User: The target is imidazole glycerol phosphate synthase subunit HisH, from bacteria.

Target sequence: MIDVAIIDYQMSNLHSVQTACCIVGLSSIITSDCKQIMNAKSAILPGVGAFGEAMKKLQISKLDDCIASFIESGRPFVGICLGLQLLFESSEEFGDHKGLAIIKGTVKKLAYSKDGLLRYPVPHAGWNRIRRKNNWDKTLLRQNTPGDFMYFLHSYYVQPEDPKIVRATTVYGQKEYCSALQQNNIFAAQFHPEKSGQIGMRIYQTLKTNLAKSLFL

Starting nanobody, numbered sequentially along the chain: QVQLVESGGGLVQAGGSLRLSCAASGYLSEDGFIGWFRQAPGKEREGVAAMDLEVDTPLYADSVKGRFTISRDKGKNTVYLQMDSLKPEDTATYYCAAPGGSPSERSKLHWGQGTQVTVSS

Here is the predicted structure of the unmutated complex.
Amino acid sequence: MIDVAIIDYQMSNLHSVQTACCIVGLSSIITSDCKQIMNAKSAILPGVGAFGEAMKKLQISKLDDCIASFIESGRPFVGICLGLQLLFESSEEFGDHKGLAIIKGTVKKLAYSKDGLLRYPVPHAGWNRIRRKNNWDKTLLRQNTPGDFMYFLHSYYVQPEDPKIVRATTVYGQKEYCSALQQNNIFAAQFHPEKSGQIGMRIYQTLKTNLAKSLFL
Amino acid sequence: QVQLVESGGGLVQAGGSLRLSCAASGYLSEDGFIGWFRQAPGKEREGVAAMDLEVDTPLYADSVKGRFTISRDKGKNTVYLQMDSLKPEDTATYYCAAPGGSPSERSKLHWGQGTQVTVSS
């Protein structure tokens, strides 16, 4: 039984995620086949690019139903960057688009005044701190330290309806937004742990530890 | 077409050092990596270290952390693996790999031919 199914809907550089898995000793498969996904101990939904295009590709391949079924099984599910955003009910990226609607809330555009954009350009691209918002003990952040630098590349942010699922926040241009969340077996981050150096690799190490102990958080 | 050439392998005694090079040519993915992997006889290939090309951030397996150092020469599209405090269990064929940058090569991982590292006790 493979440790990680990396969900391939043709919208990201999946090999960086697979390489991070390999480096920490997690077996992984890049796949769009729901049978292979459902046969894994955990799944990662990565992604970059446009929300609407990603949702269209998930729907064409029936991966939207597959993701919902996997999450219902209670096995660890990880969303990264666009993969975090896709879990939400809707996004205002290029008009209103419906998401997977697994997490209540919406995806909003980072927006600043003209002067603010000179100091804080959009997309937010670079290293920024994650701040603890709620307890990390039962999350993939439990081996991280508040204030850790992570790599961000995004123009949109998530606004969960339930503030209790927010586990980390990040400040960019006076805006404080959710940079990581935990809802039941779902952990998701706006940043890219696979691009965040050894500090980001602690998230992958924690996933490995959870799977070795058969923890489904 | 991406091509990768490893060099710098050899025979060394335990506690010794080697420096591997991976020279990449062709169009690489801008948000990709150049990584080092190894395979010992009868074992599966495992990740050793990787250098993210977008942010120049190294990653290391726990088994080599503190002993191996990955670095990059940005001007030559070359990645190095400095291997210090070598142990017999580091004996393997070492490969470098990177994804291509073109649309047709984007989901494809390109591998070098490998270089042998043998650590004797």
């Amino acid at each position: 039984m493979i440790d990680v199914a990396i969900i391939d809907y043709q919208m990201s550089n999946l090999h960086s995620v697979q390489t991070a898995c390999c480096i920490v000793g997690l077996s992984s498969i890049i796949t769009s086949d729901c049978k292979q996904i459902m046969n894994a101990k955990s799944a990662i939904l990565p992604g970059v690019g446009a929300f609407g295009e990603a949702m269209k590709k998930l729907q064409i391949s029936k991966l939207d139903d597959c993701i919902a079924s996997f999450i219902e099984s209670g096995r660890p599910f990880v969303g990264i960057c666009l993969g975090l955003q896709l879990l939400f009910e809707s996004s205002e990226e290029f008009g209103d688009h419906k998401g997977l609607a697994i997490i209540k809330g919406t995806v909003k555009k980072l927006a600043y005044s003209k002067d603010g954009l000179l100091r804080y350009p959009v997309p937010h691209a670079g290293w920024n701190r994650i701040r603890r918002k709620n307890n990390w003990d039962k999350t993939l952040l439990r081996q991280n330290t508040p204030g850790d630098f992570m790599y961000f590349l995004h123009s949109y942010y998530v606004q969960p309806e339930d503030p209790k699922i927010v586990r980390a926040t990040t400040v960019y241009g006076q805006k404080e937004y959710c940079s990581a969340l935990q809802q039941n077996n779902i952990f998701a981050a706006q940043f890219h742990p696979e691009k965040s150096g050894q500090i980001g690799m602690r998230i992958y190490q924690t996933l490995k530890t959870n799977l070795a102990k058969s923890l489904f958080l | 077409q991406v091509q990768l050439v490893e060099s710098g392998g050899g025979l060394v005694q335990a506690g010794g050092s080697l420096r591997l090079s991976c020279a990449a040519s062709g169009y690489l993915s801008e948000d990709g990596f150049i990584g080092w992997f190894r395979q010992a006889p009868g074992k599966e290939r495992e990740g050793v270290a990787a250098m993210d090309l977008e942010v120049d951030t190294p990653l290391y397996a726990d088994s080599v952390k503190g002993r191996f150092t990955i670095s990059r020469d940005k001007g030559k599209n070359t990645v190095y693996l400095q291997m210090d405090s070598l142990k017999p269990e580091d004996t393997a064929t070492y490969y470098c790999a990177a994804p291509g940058g073109s649309p047709s090569e984007r989901s494809k991982l390109h591998w070098g031919q490998g270089t042998q590292v043998t650590v004797s006790s």

Every structure and effect discussed here comes from computational prediction, not measurement. Would D31E+K108Q+L109M be expected to strengthen the binder's grip?

Expert: No, the predicted grip is far weaker. Originally, binder D31 hydrogen-bonds to target N13 and K195, while binder L109 rests against target H15 and K108 grazes it. The mutant cannot be placed reliably, so the responsible substitution is unclear.

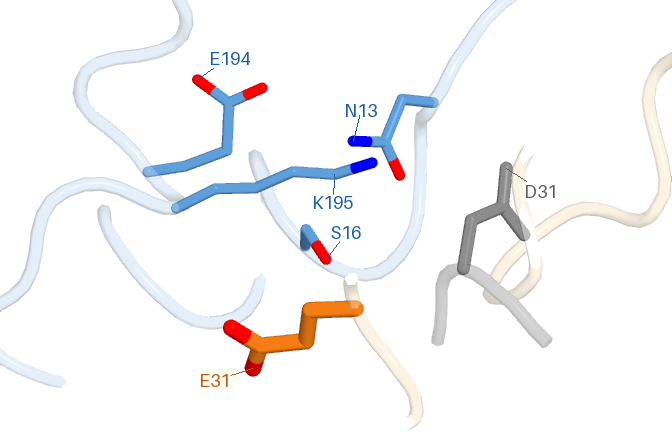
D31E near target N13 and K195, with the old side chain gray, the new one orange and target residues blue. In every panel, a dashed line is a polar contact in that particular model; some don't hold up in repeat predictions, and the text doesn't count them.

User: Does S29R+D31E+F33L leave predicted binding intact?

Expert: No, it impairs predicted binding. In CDR1, R29 loses a faint contact with target N13, E31 loses the aspartate's hydrogen bonds, and L33 keeps target S16 and T19 but lets go of H15. Glutamate may be too long for position 31, though it is not tested alone.

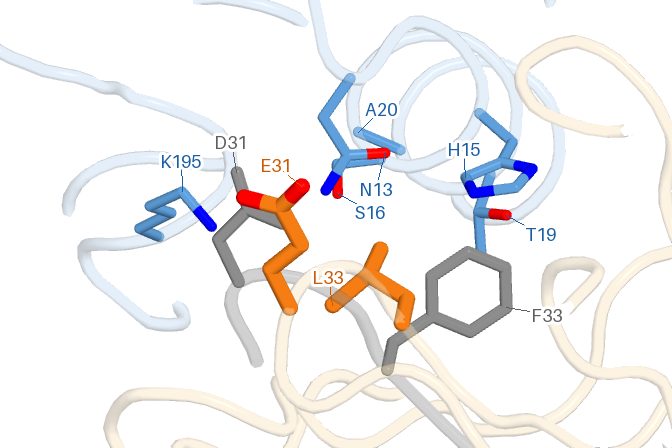
F33L and D31E beside target N13, H15, S16, T19 and K195.

User: Would the modelled binder bind better or worse after F33M+T57S+S107I?

Expert: Better, by prediction, and this becomes the best design so far. Binder M33 keeps target S16 and T19 and trades H15 for E194, perhaps because flexible methionine fits between these helical segments. In CDR2, S57 replaces packing against target W127 and G197 with a hydrogen bond to the G197 backbone. In CDR3, I107 gives up a backbone hydrogen bond to target H15 and brushes D8, L14 and I30. No substitution earns the credit alone.

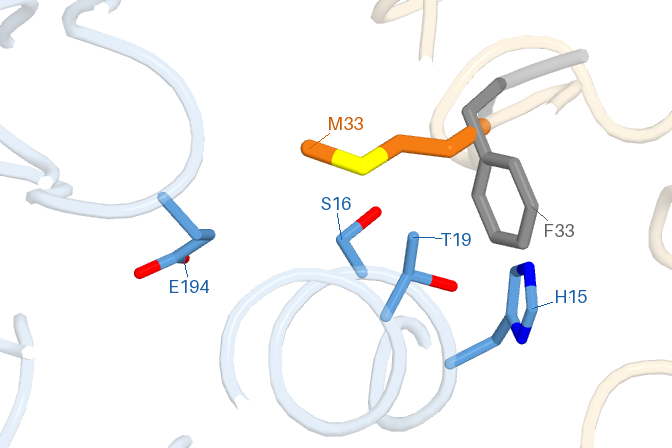
F33M among target H15, S16, T19 and E194.

User: Does V55D+P58N bring stronger predicted binding than the best design so far?

Expert: No, predicted binding weakens sharply, leaving no dependable arrangement. In CDR2, V55 lies against target Y151, and P58 skims target G197 and Q198. A charge beside the aromatic ring may be costly, as may losing proline's rigidity.

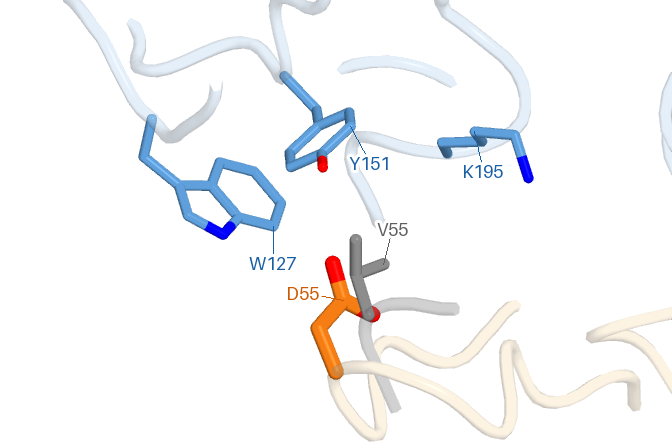
V55D overlaid on the earlier pose, near target W127, Y151 and K195.

User: In what direction, if any, would R106H+I107V move computed binding?

Expert: Steeply downward in the prediction, with no trustworthy placement. Beforehand, binder R106 only grazes target H15, and binder I107 only brushes target D8, L14 and I30. Such light contacts do not explain so large a loss.

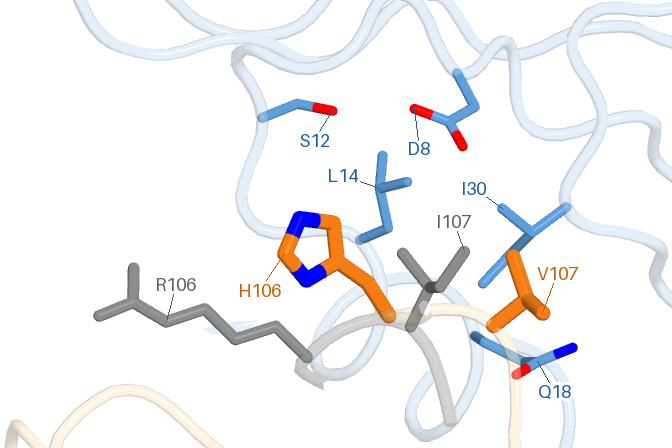
I107V and R106H near target D8, S12, L14 and I30.

User: Would D31N+R106M+L109I tighten the predicted grip?

Expert: No, the modelled grip loosens greatly, and the binder's position becomes uncertain. Before the change, the backbone of binder D31 bonds to target S16 and K195, while binder L109 and, faintly, R106 meet target H15. Removing two charges or reshaping the leucine could each contribute.

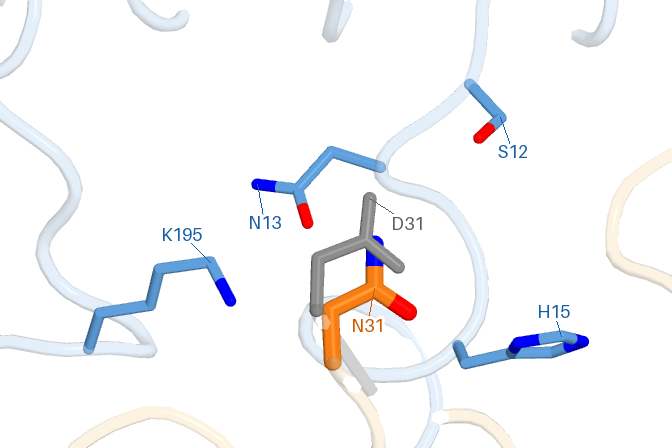
D31N beside target S12, N13, H15 and K195.

User: Is binding expected to survive A50F+D52T+L59M?

Expert: No, it is predicted to suffer badly, and no convincing complex emerges. In CDR2, A50 sits against target I23, D52 forms a salt bridge with target K195, and L59 covers target G197 and M201. Phenylalanine may crowd a space suited to alanine, and threonine cannot replace the charge pairing.

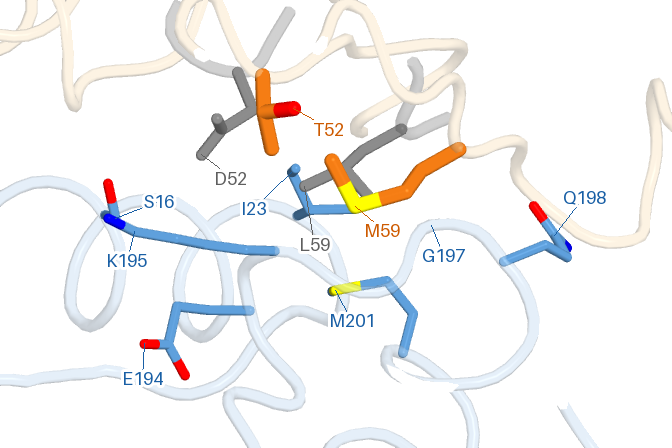
L59M and D52T near target K195, G197 and M201.

User: Would predicted binding be better or worse after V55H+P99S?

Expert: Much worse, the prediction suggests. Binder V55 and CDR3's P99 present compact nonpolar surfaces to the rings of target Y151 and H15, respectively. More polar replacements may suit those rings poorly, but the mutant's structure is too uncertain to tell.

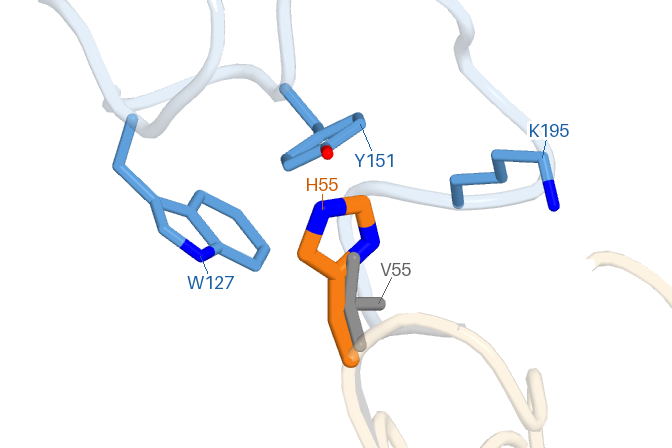
V55H overlaid on the earlier pose, beside target W127, Y151 and K195.

User: Does E54I+E105D give stronger computed binding than the best design so far?

Expert: Yes, stronger binding is predicted, and both substitutions carry forward. Binder I54 surrenders the glutamate's salt bridge to target K195 and only skims Y151 and K195. Binder D105 grazes target H15, where E105 has no lasting contact. The gains appear elsewhere, as salt bridges from binder D31 to target K195 and from binder R106 to target D8. The benefit may therefore be indirect, with one fewer acid competing for the lysine and CDR3 settling differently.

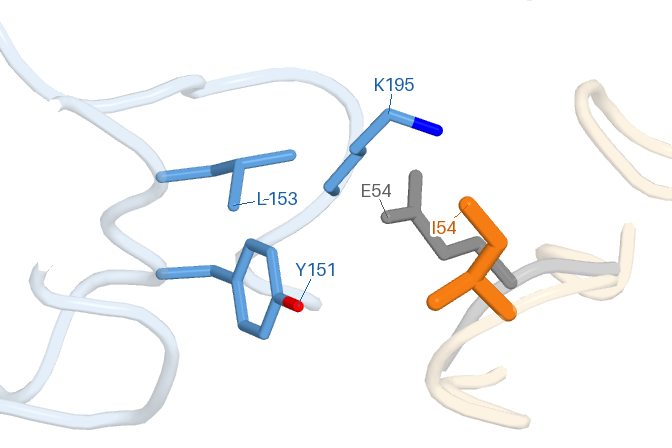
E54I near target Y151, L153 and K195.

User: Which way, if any, would D105N+R106T move predicted binding?

Expert: Far downward, as modelled. Binder R106 pairs with target D8 and lies along Q10 and S12, whereas neither T106 nor N105 keeps a stable contact. Neighbouring I107 also loses the packing it now has against target L14 and I30. The long, positive arginine plausibly anchors this stretch of CDR3.

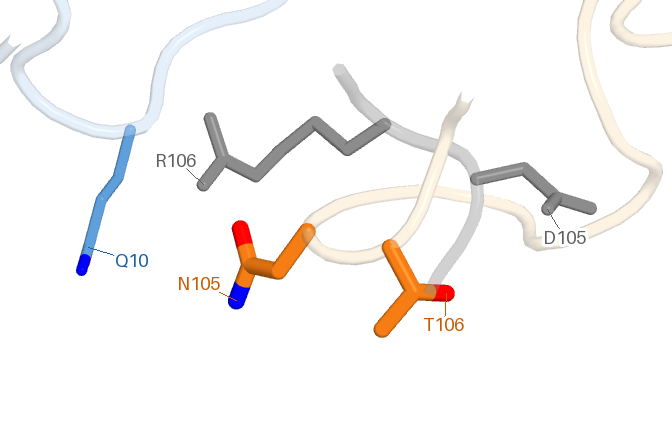
R106T and D105N near target Q10, with the old binder overlaid on the new pose.

User: Would S57L+P58L+D105N strengthen the modelled grip?

Expert: No, the predicted grip weakens severely, with no reliable docking. Binder S57 hydrogen-bonds to the backbone of target G197, while binder P58 and D105 make only glancing contacts. Leucine at 57 lacks a hydroxyl and may be too bulky so near the target's backbone, though the other substitutions could matter too.

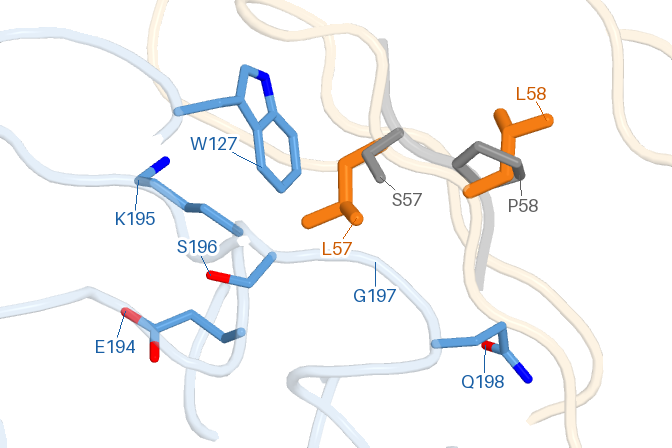
S57L and P58L overlaid on the earlier pose, near target W127, G197 and Q198.

User: Does L59V+P99V preserve computed binding?

Expert: No, computed binding is heavily impaired, and the binder has no clear placement. Binder L59 contacts target G197 and M201, which the shorter valine may not reach. Binder P99 rests on target H15 and may also shape CDR3. Staying nonpolar is apparently not enough for this pair.

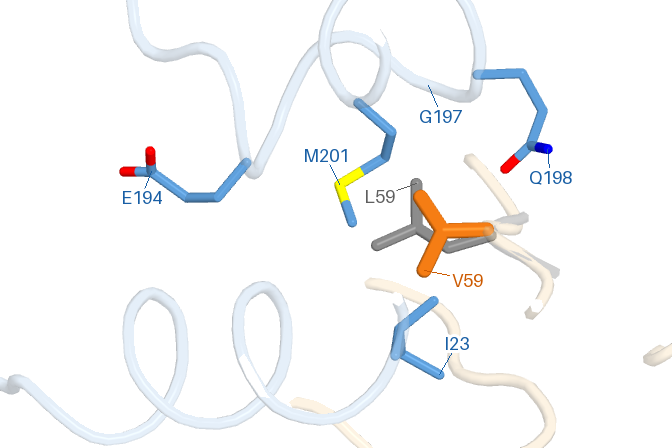
L59V overlaid on the earlier pose, near target I23, G197 and M201.

User: Should the binder be expected to bind better or worse after L59Y+R106L?

Expert: Far worse, by prediction, and it shifts on the target. Binder Y59 leaves target G197, contacts I23, Q198 and M201, and hydrogen-bonds to Q205. Binder L106 packs and bonds through its backbone with target H15, abandoning D8, Q10 and S12. CDR1 gains contacts with target H15, S16 and T19, but binder D62 loses target Q205 and binder I107 loses target L14. The new contacts seemingly cannot repay the lost ones, including the salt bridge.

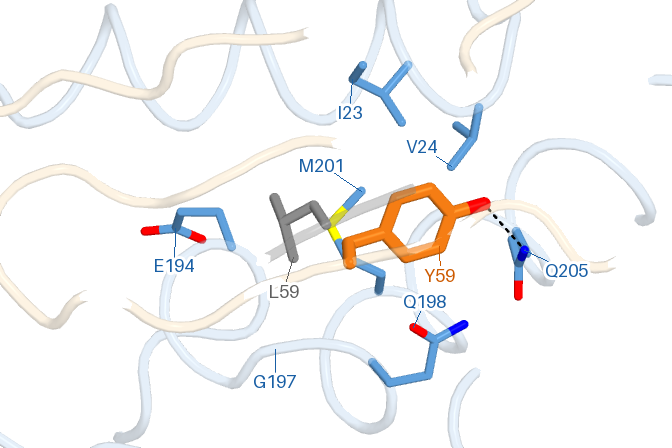
L59Y among target I23, G197, Q198, M201 and Q205.

User: Does I107V+L109I beat the best design so far in predicted binding?

Expert: No, predicted binding weakens. The shorter binder V107 loses target L14 and I30, while binder I109 still meets target H15. Either the lost packing or the altered branching at 109 could be responsible.

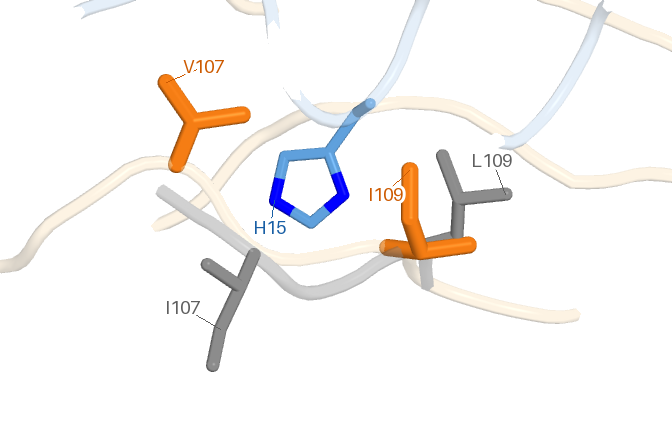
I107V and L109I near target H15, with the old binder overlaid on the new pose.

User: In what direction, if any, would R106D+L109I shift modelled binding?

Expert: Sharply downward in the prediction. Binder D106 holds no lasting contact, and its negative charge would probably repel target D8. Binder I109 keeps target H15, but binder I107 loses target I30. New contacts from binder D31 to target N13 and S16 do not compensate. Since the previous mutant also carries L109I and falls less, losing the arginine is the likelier main cause.

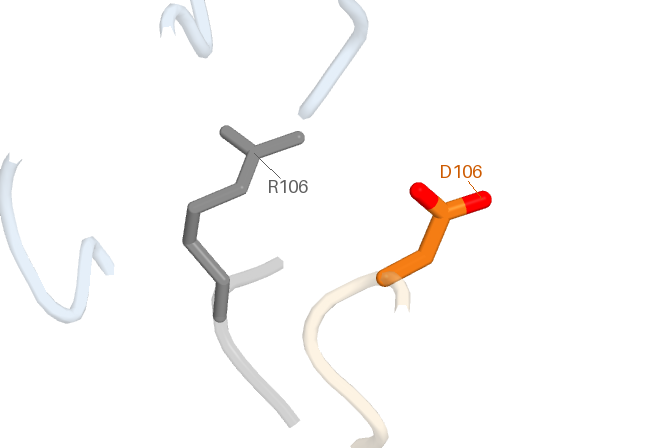
R106D, with the old binder overlaid on the new pose and no target residue close enough to draw.

User: Would L28I+S57T+I107G improve the predicted grip?

Expert: No, predicted binding stays roughly level, and the substitutions are not kept. Binder position 28 has no stable contact either way. Binder T57 leans on target W127 and bonds to the backbone of K195 instead of G197. Binder G107 loses target L14 and I30 and merely grazes H15. Binder D31's salt bridge to target K195 and binder D62's bond to target Q205 also disappear. The contacts do not explain the level result, but it suggests that I107's packing is dispensable in this combination.

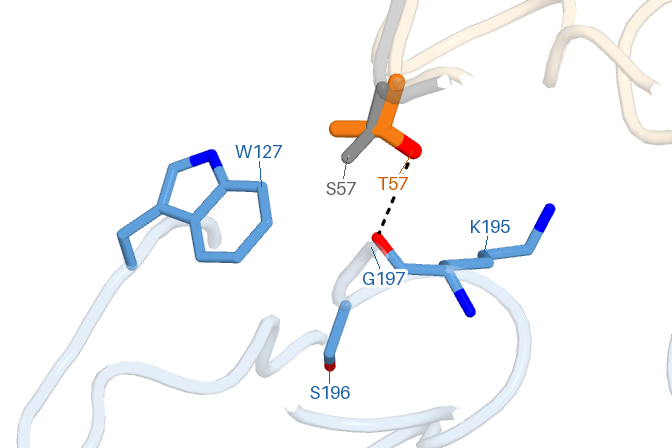
S57T beside target W127, K195, S196 and G197.

User: Does M33F+I54E+I107S leave expected binding intact?

Expert: No, restoring these starting residues greatly impairs predicted binding. Binder F33 contacts target H15 and T19 but loses S16 and E194, and binder S107 loses target L14 and I30. Binder E54 regains its salt bridge to target K195 as binder D31 loses its own, which fits the idea of competing acids. Binder R106 gains a backbone bond to target H15, but binder S57 and D62 lose their bonds to target G197 and Q205.

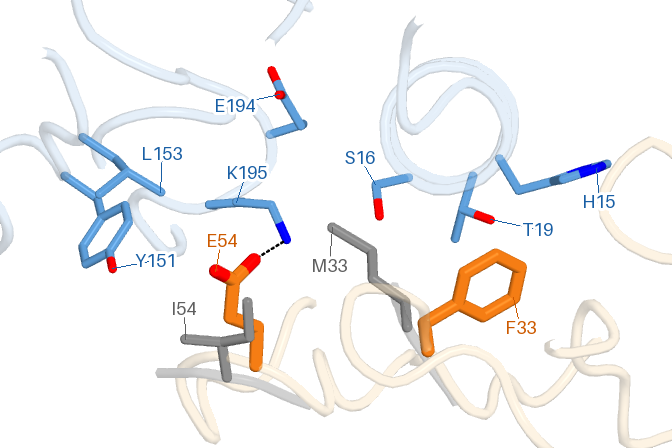
M33F and I54E near target H15, T19, Y151 and K195.

User: Which design is best overall, and what does this target want from a binder?

Expert: The best carries F33M+E54I+T57S+E105D+S107I. It is predicted to bind far better than the start, with a confidently modelled interface.

Its sequence: QVQLVESGGGLVQAGGSLRLSCAASGYLSEDGMIGWFRQAPGKEREGVAAMDLIVDSPLYADSVKGRFTISRDKGKNTVYLQMDSLKPEDTATYYCAAPGGSPSDRIKLHWGQGTQVTVSS

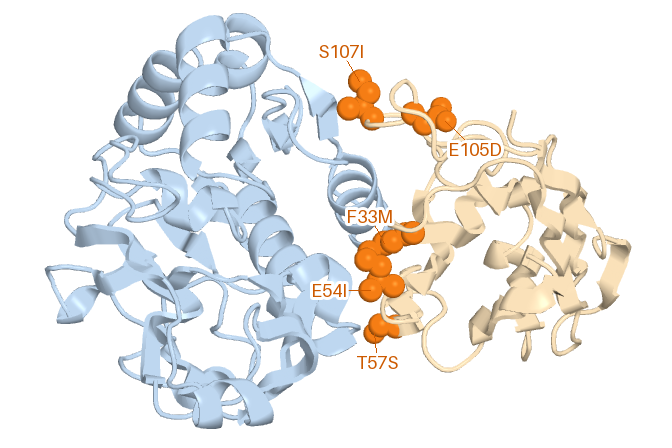
The whole final complex, with the target pale blue, the binder pale orange and side chains that differ from the start as orange spheres.

The predictions favor charge pairing at two sites: binder D31 and D52 around target K195, and binder R106 against target D8. Nonpolar side chains supply the packing, with binder M33 on target S16, T19 and E194, V55 on target W127 and Y151, L59 on target G197 and M201, and both P99 and L109 on target H15. Binder I107 covers target L14 and I30, though it seems less essential. A small hydroxyl side chain suits binder position 57, beside the target's backbone. From the framework, F37 contacts target C22, while Y60's backbone and D62 hydrogen-bond to target Q198 and Q205.

The predictions disfavor replacing binder R106, D31 or D52, adding another acid at 54, putting polar residues at 55, adding bulk at 50 or 57, and reshaping 58, 59, 99 or 109. Because every mutant combines substitutions, these preferences for individual positions remain inferences.